# Fitting a nanobody to a helical patch on ClpS

How does a binder cover an oily patch that has charged residues along its edge? That was the problem posed by this site on a ClpS core domain-containing adaptor protein from Bacteroidota. Its helices displayed phenylalanine, methionine, isoleucine and tyrosine beside aspartate and glutamate. Burying nonpolar surface generally pays, but taking water away from a carboxylate is costly unless a polar partner replaces it.

Target sequence: MKPLEHLFESEEELLVEELVDQEEHDLVVFNDDVNTFDHVSKVLIKVCKHSQEQAEQCTMIIHYKGKCSVKKGSVSKLKPMCESILDAGIQASIL

Starting nanobody: QVQLQESGGGLVQPGGSLRLSCAASGTIVSRNVMGWYRQAPGKERELVASILTNGITLYAESVEGRFTISRDNVKNTLYLQMNSLKPEDTAMYYCRDFKTESWGQGTQVTVSS

Here is the predicted structure of the unmutated complex.
């Protein structure tokens, strides 16, 4: 039964990490004067899996209001997306 | 080559209305995200109205409920209906094609008390 106890300990550690990671956060993209509408929209489609309609709407909201929440989720889900957006030269944060 | 030609500006009294037109060539208004900007003397250009490819419209808070953006796909023309005009709406108005990043030359709107 020792192998089963090891499996349970692994599963409990994964469950604890998943529970801590369950808090919902916002991935927020900020307006800047450098990036074109088309570039921001394409990045949102590629990274955040936006439809074309969702990406256009979010990018326009960024132009009007200075920022837009583009994805919601756990920190572990959002972190690689945020890093990809930053790598594309677009200002973003997890809040 | 994209060309955008604004027209319909003029002098109007407070509370009045104007309809701006933006005739486009070398681009397809119905296939692009389009918008209207304005620039008052000494101020930065601001986005006031936009229309997405699916027809959803968005407005700056300062004009919401008073301005209406629309398009005529047959005439390839973008419109801005401006109602309940105020002196603070005085500006040069520009049409923009967000896909090509093209601007028109502008049409002056003056709202004098």
């Amino acid at each position: 039964m020792k192998p089963l106890e090891h499996l349970f300990e692994s599963e409990e550690e994964l469950l604890v990490e998943e529970l801590v990671d369950q808090e919902e956060h916002d991935l927020v993209v900020f307006n800047d004067d450098v990036n074109t509408f088309d570039h921001v929209s394409k990045v949102l489609i590629k990274v955040c899996k936006h439809s074309q309609e969702q990406a256009e709407q979010c990018t326009m909201i960024i132009h009007y209001k200075g920022k837009c929440s583009v994805k919601k989720g756990s920190v572990s889900k959002l972190k690689p997306m945020c890093e990809s957006i930053l790598d594309a030269g677009i200002q973003a944060s997890i809040l | 080559q994209v060309q955008l030609q604004e027209s319909g500006g003029g002098l109007v009294q407070p509370g009045g209305s104007l309809r701006l037109s933006c005739a486009a060539s070398g681009t397809i208004v119905s296939r692009n995200v389009m918008g209207w900007y304005r620039q008052a003397p000494g101020k930065e250009r601001e986005l006031v109205a936009s229309i997405l490819t699916n027809g959803i419209t968005l407005y700056a808070e300062s004009v919401e409920g008073r301005f209406t953006i629309s398009r005529d796909n047959v005439k390839n023309t973008l419109y801005l209906q401006m109602n309940s005009l105020k002196p603070e709406d005085t500006a040069m108005y520009y049409c923009r094609d967000f896909k090509t990043e093209s601007w028109g030359q502008g049409t002056q709107v003056t709202v004098s008390s």

All structures here were modeled, and every outcome is a computed estimate that has not been checked by experiment. Residues are numbered sequentially along each chain, without an antibody numbering scheme.

In the starting model, the nanobody's CDR2 loop and nearby framework lay along the target from E53 to Y64. CDR1 touched target F37 and E56, while CDR3 reached T36, F37, D38 and M60. Each variant was made from the best design so far, called the template.

## 1. V33P

V33P, in CDR1, left the ranking about the same and was not kept. Proline, small and nonpolar like valine, rested against the same target residues, F37 and E56. Binder K99 also gained packing against target D38, with no evident benefit.

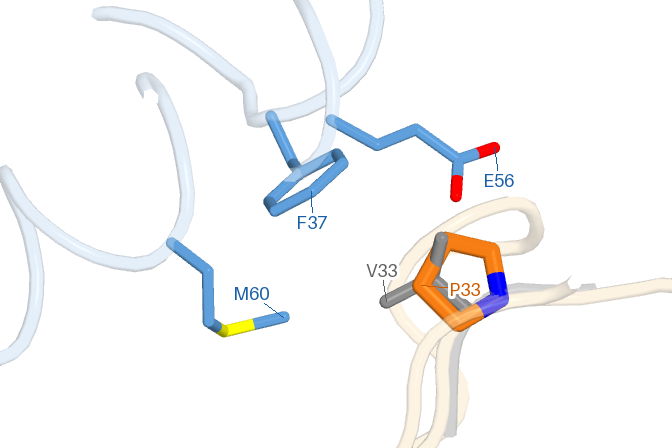
V33P beside target F37, E56 and M60, with the old side chain gray, the new one orange and target residues blue. Throughout, dashed lines are the polar contacts of just the one model drawn; the description keeps to bonds found in a majority of the models.

## 2. K99H

The CDR3 mutation K99H ranked better and became the template. Lysine had formed a salt bridge with target D38, but it also sat near the positive charge of target K42. Histidine, usually neutral, hydrogen-bonded to D38 instead. It probably helped by keeping a partner for the acid while easing the repulsion.

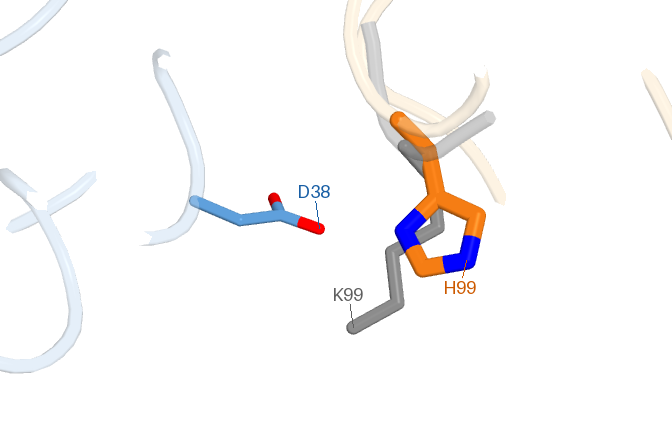
K99H next to target D38.

## 3. T53V

T53V, in CDR2, was predicted to diminish binding sharply. Threonine had packed against target E56 and hydrogen-bonded to it through both backbone and side chain, whereas valine only grazed it. The two residues have nearly the same shape, so the missing hydroxyl was the likely cause.

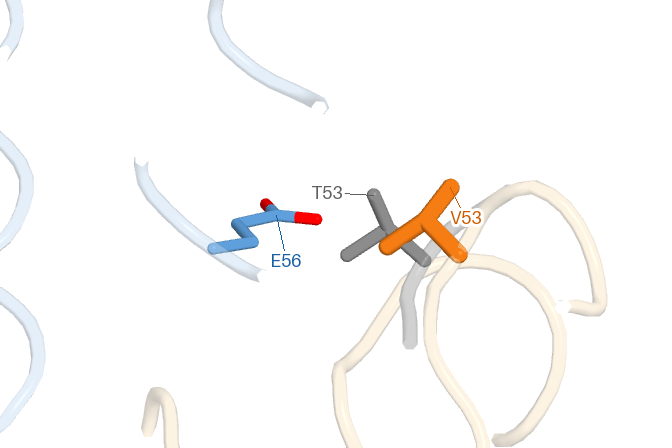
T53V next to target E56.

## 4. Y59F/F98L

The calculation strongly disfavored Y59F/F98L, and the nanobody could no longer be placed reliably on the target. In CDR2, Y59 had only brushed target Y64, while F98 in CDR3 had pressed against target F37 and M60. Losing the F98 ring looked the more damaging change, although this pair alone could not establish that.

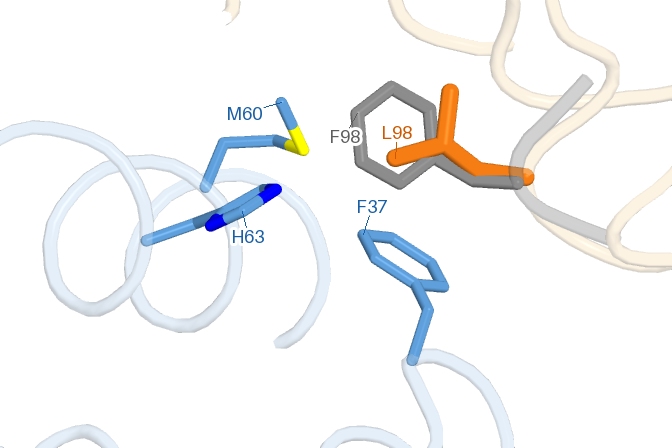
F98L with target F37, M60 and H63.

## 5. L52D

L52D made a far poorer predicted binder, with no dependable model of the complex. This CDR2 leucine had lain across target E56, Q57 and M60. Aspartate presumably removed nonpolar cover from the methionine while bringing a negative charge close to the glutamate.

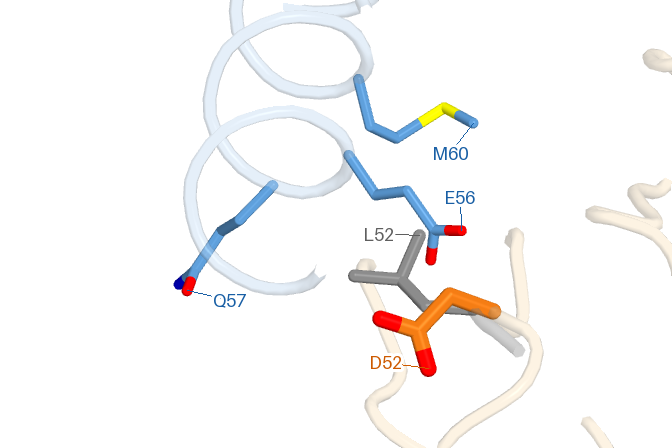
L52D laid onto the template's pose, with target E56, Q57 and M60.

## 6. S50G/L52E

The CDR2 pair S50G/L52E ranked far worse, and its position on the target was uncertain. Binder S50 had contacted target M60 and Y64 and hydrogen-bonded to the tyrosine. Glycine removed the serine hydroxyl, while glutamate again put an acid in the leucine's place. Either mutation could have done the damage.

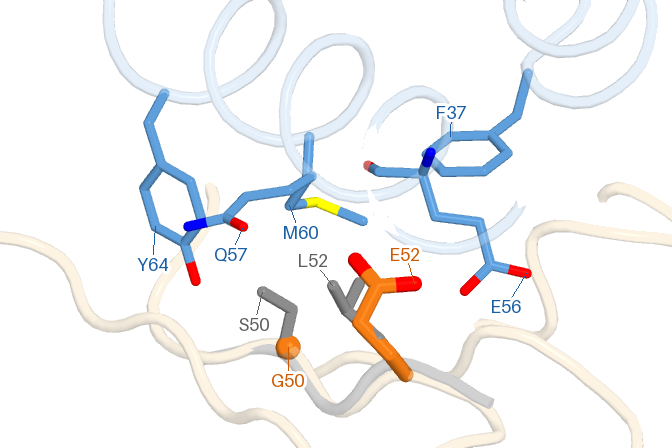
S50G/L52E overlaid on the template's pose, with target F37, E56, Q57, M60 and Y64.

## 7. T53D/H99V

T53D/H99V was heavily disfavored and yielded no trustworthy bound arrangement. Both binder positions had hydrogen-bonded to target acids. Aspartate at 53 might repel target E56, and valine at 99 could offer target D38 no side-chain hydrogen bond, but their effects were not separated.

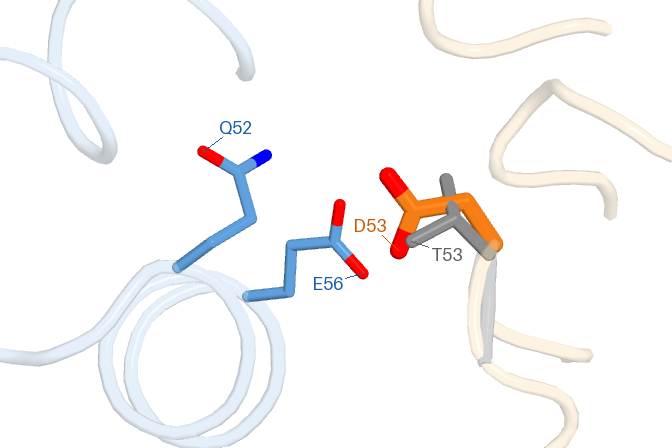
T53D superimposed on the template's pose, with target Q52 and E56.

## 8. V33P/L58F

Combining V33P with L58F in CDR2 gave a much poorer predicted binder. Proline preserved the packing against target F37 and E56. Phenylalanine reached target I61 as well as M60 and Y64, but lost leucine's backbone hydrogen bond to Y64, and binder A60 lost contact with that tyrosine. The larger ring may have disturbed the fit, though proline could also have contributed.

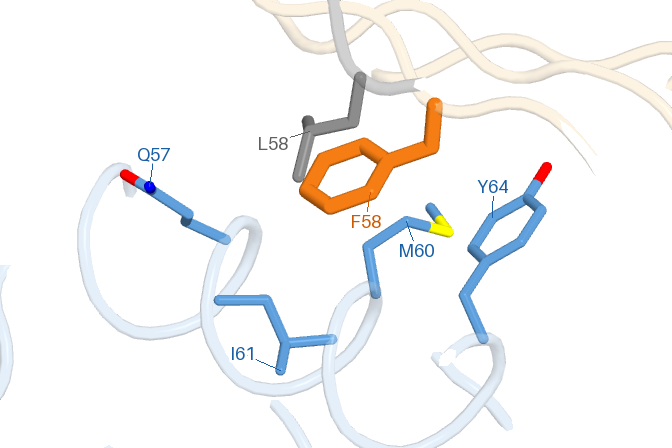
L58F among target Q57, M60, I61 and Y64.

## 9. L58Y/E101Y

L58Y/E101Y ranked far below the template despite adding contacts. Y58 kept leucine's interactions and reached target I61. In CDR3, E101 had simply rested on target T36, whereas Y101 packed against T36 and D38 and hydrogen-bonded to T36 and the D38 backbone. Binder A60 again parted from target Y64, hinting that a ring at 58 was too bulky, but the contacts did not fully explain so large a drop.

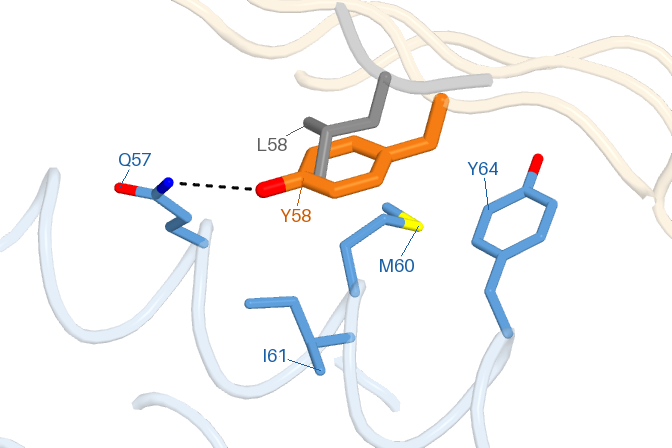
L58Y among target Q57, M60, I61 and Y64.

## 10. F98L

On its own, F98L was predicted to diminish binding greatly, leaving no reliable complex. It was therefore enough to produce a loss like that of variant 4. Leucine is hydrophobic too, but apparently could not replace a broad, flat ring against target F37 and M60.

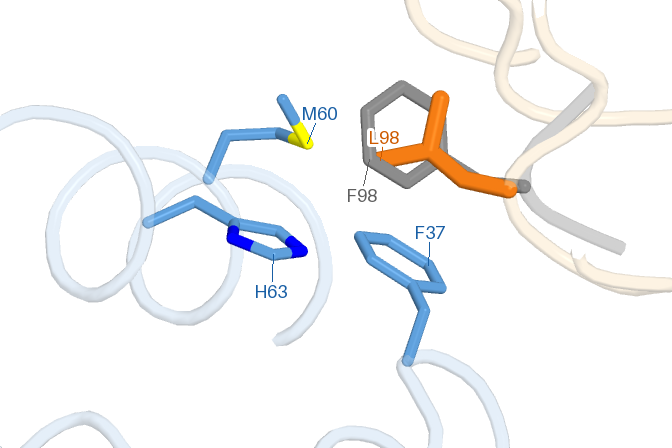
F98L facing target F37, M60 and H63.

## 11. F98Y

F98Y ranked much worse, and how it would sit on the target was unresolved. Tyrosine kept the ring and added only a hydroxyl, which may have lacked room or a polar partner near target F37 and M60. Together with F98L, this suggested that both shape and nonpolar character mattered.

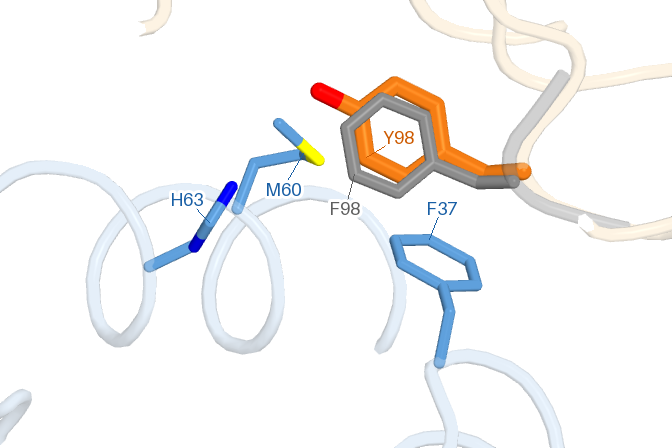
F98Y facing target F37, M60 and H63.

## 12. V33L/H99R

V33L/H99R was strongly disfavored, with no convincing placement of the nanobody. Leucine may have crowded the space that valine filled beside target F37 and E56. Arginine replaced the histidine bonded to target D38 and may have revived the repulsion with target K42. Neither could be singled out.

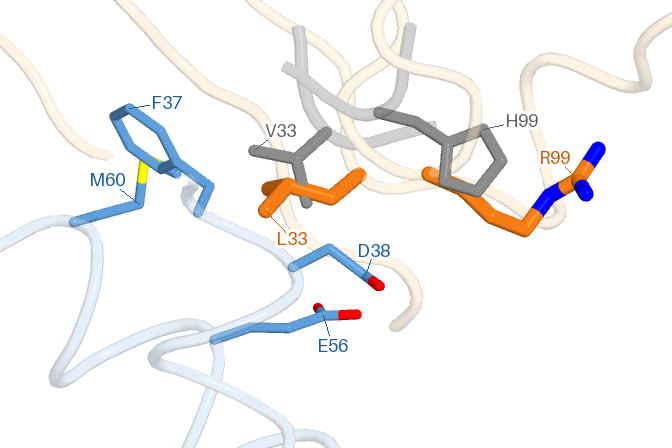
V33L/H99R with target F37, D38, E56 and M60.

## 13. V33P/Y59R

V33P/Y59R was predicted to boost binding, and both mutations joined K99H in the template. Proline retained valine's contacts with target F37 and E56, and arginine, like tyrosine, only skimmed target Y64. Binder A49 lost its backbone hydrogen bond to Y64, and binder L58 lost its packing against target M60. These contacts did not explain the gain.

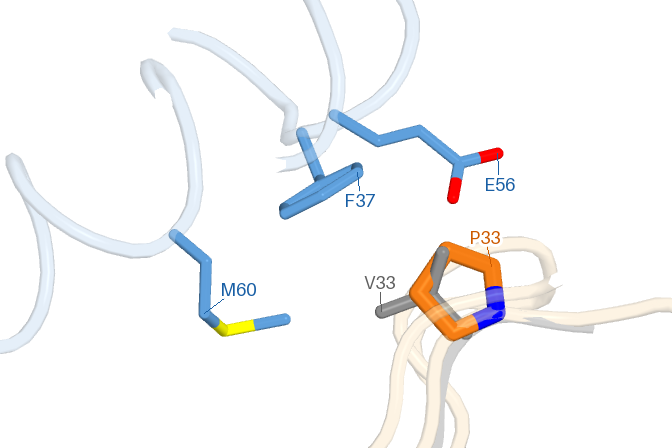
V33P beside target F37, E56 and M60.

## 14. H99R

H99R alone ranked worse than the new template. Histidine's hydrogen bond to target D38 disappeared, and arginine found no lasting partner. As with the original lysine, a long, positive side chain seemed less suited to this spot than histidine.

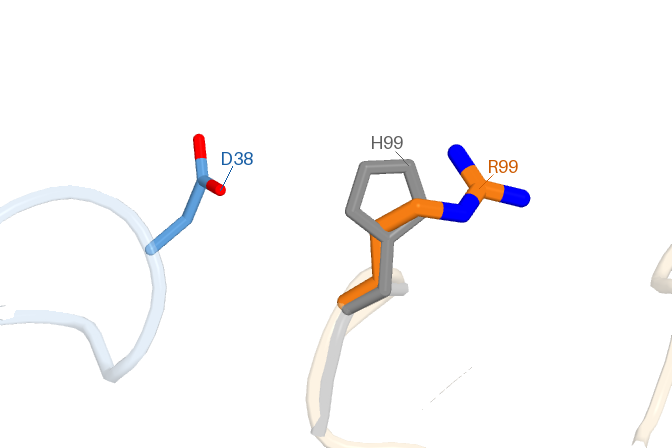
H99R near target D38.

## 15. R59Y

The reversion R59Y produced a far poorer predicted binder. Both residues made only glancing contact with target Y64, and tyrosine even restored the interactions that binder A49 and L58 had lost. Because P33 stayed in place, this pointed to arginine as the source of variant 13's gain. Longer-range attraction to the acidic target was one possible reason.

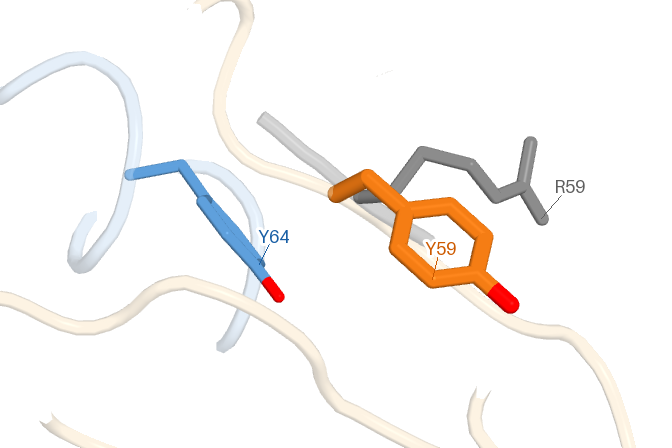
R59Y near target Y64.

## 16. V29I/R96H

The calculation favored V29I/R96H, which became the template. Position 29 in CDR1 had no persistent target contact before or after. In CDR3, histidine gave up arginine's faint touch on target H63. Binder L58 regained its packing against target M60, while binder F98 lost contact with H63. An indirect adjustment of the loops was plausible, but neither mutation was tested alone.

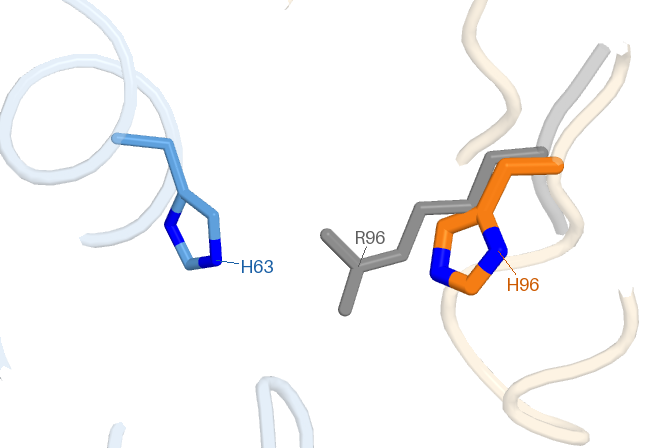
R96H near target H63.

## 17. L58V/R59K

L58V/R59K, in CDR2, ranked worse and was not kept. Valine preserved the packing against target M60 and Y64 and the backbone hydrogen bond to Y64. Lysine, like arginine, hardly reached that tyrosine, and binder A49 regained its hydrogen bond to it. The contacts offered no clear reason for the decline.

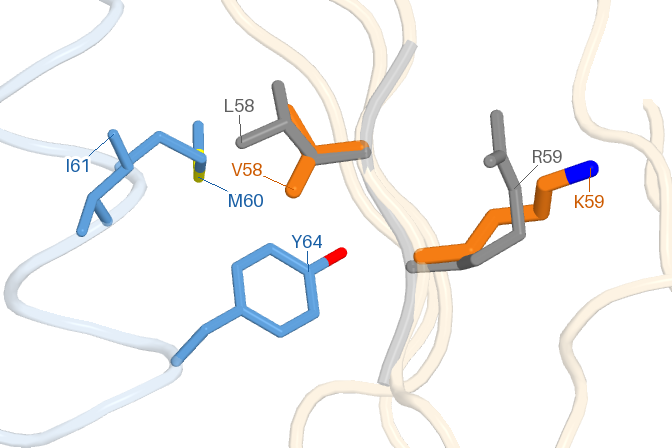
L58V/R59K with target M60, I61 and Y64.

## The final design and what the target wants

The best design was variant 16, which carried V29I/V33P/Y59R/R96H/K99H. It ranked far better than the starting nanobody, and its interface was predicted with confidence.

Final nanobody: QVQLQESGGGLVQPGGSLRLSCAASGTIISRNPMGWYRQAPGKERELVASILTNGITLRAESVEGRFTISRDNVKNTLYLQMNSLKPEDTAMYYCHDFHTESWGQGTQVTVSS

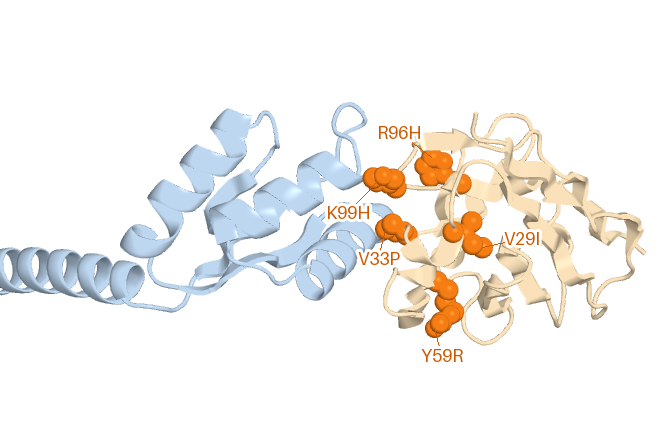
The final complex, with the target pale blue, the binder pale orange and side chains that differ from the start as orange spheres.

The predictions favored a closely fitted nonpolar center: phenylalanine at binder position 98 against target F37 and M60, leucine at 52 across target E56, Q57 and M60, and a compact valine or proline at 33. Binder L47, S50, L58 and A60 surrounded target Y64, with S50 and the L58 backbone supplying hydrogen bonds.

At the acidic edge, they favored modest polar side chains, with threonine at 53 for target E56 and histidine at 99 for target D38. Arginine was preferred to tyrosine at 59 despite making little direct contact.

The calculations argued against removing the hydroxyl at 53, replacing F98 even with a close relative, putting an acid at 52, or using a long, positive side chain at 99. An acid at 53 and rings at 58 also appeared only in disfavored variants, though always alongside another mutation. On this surface, extra contacts were no guarantee of better predicted binding.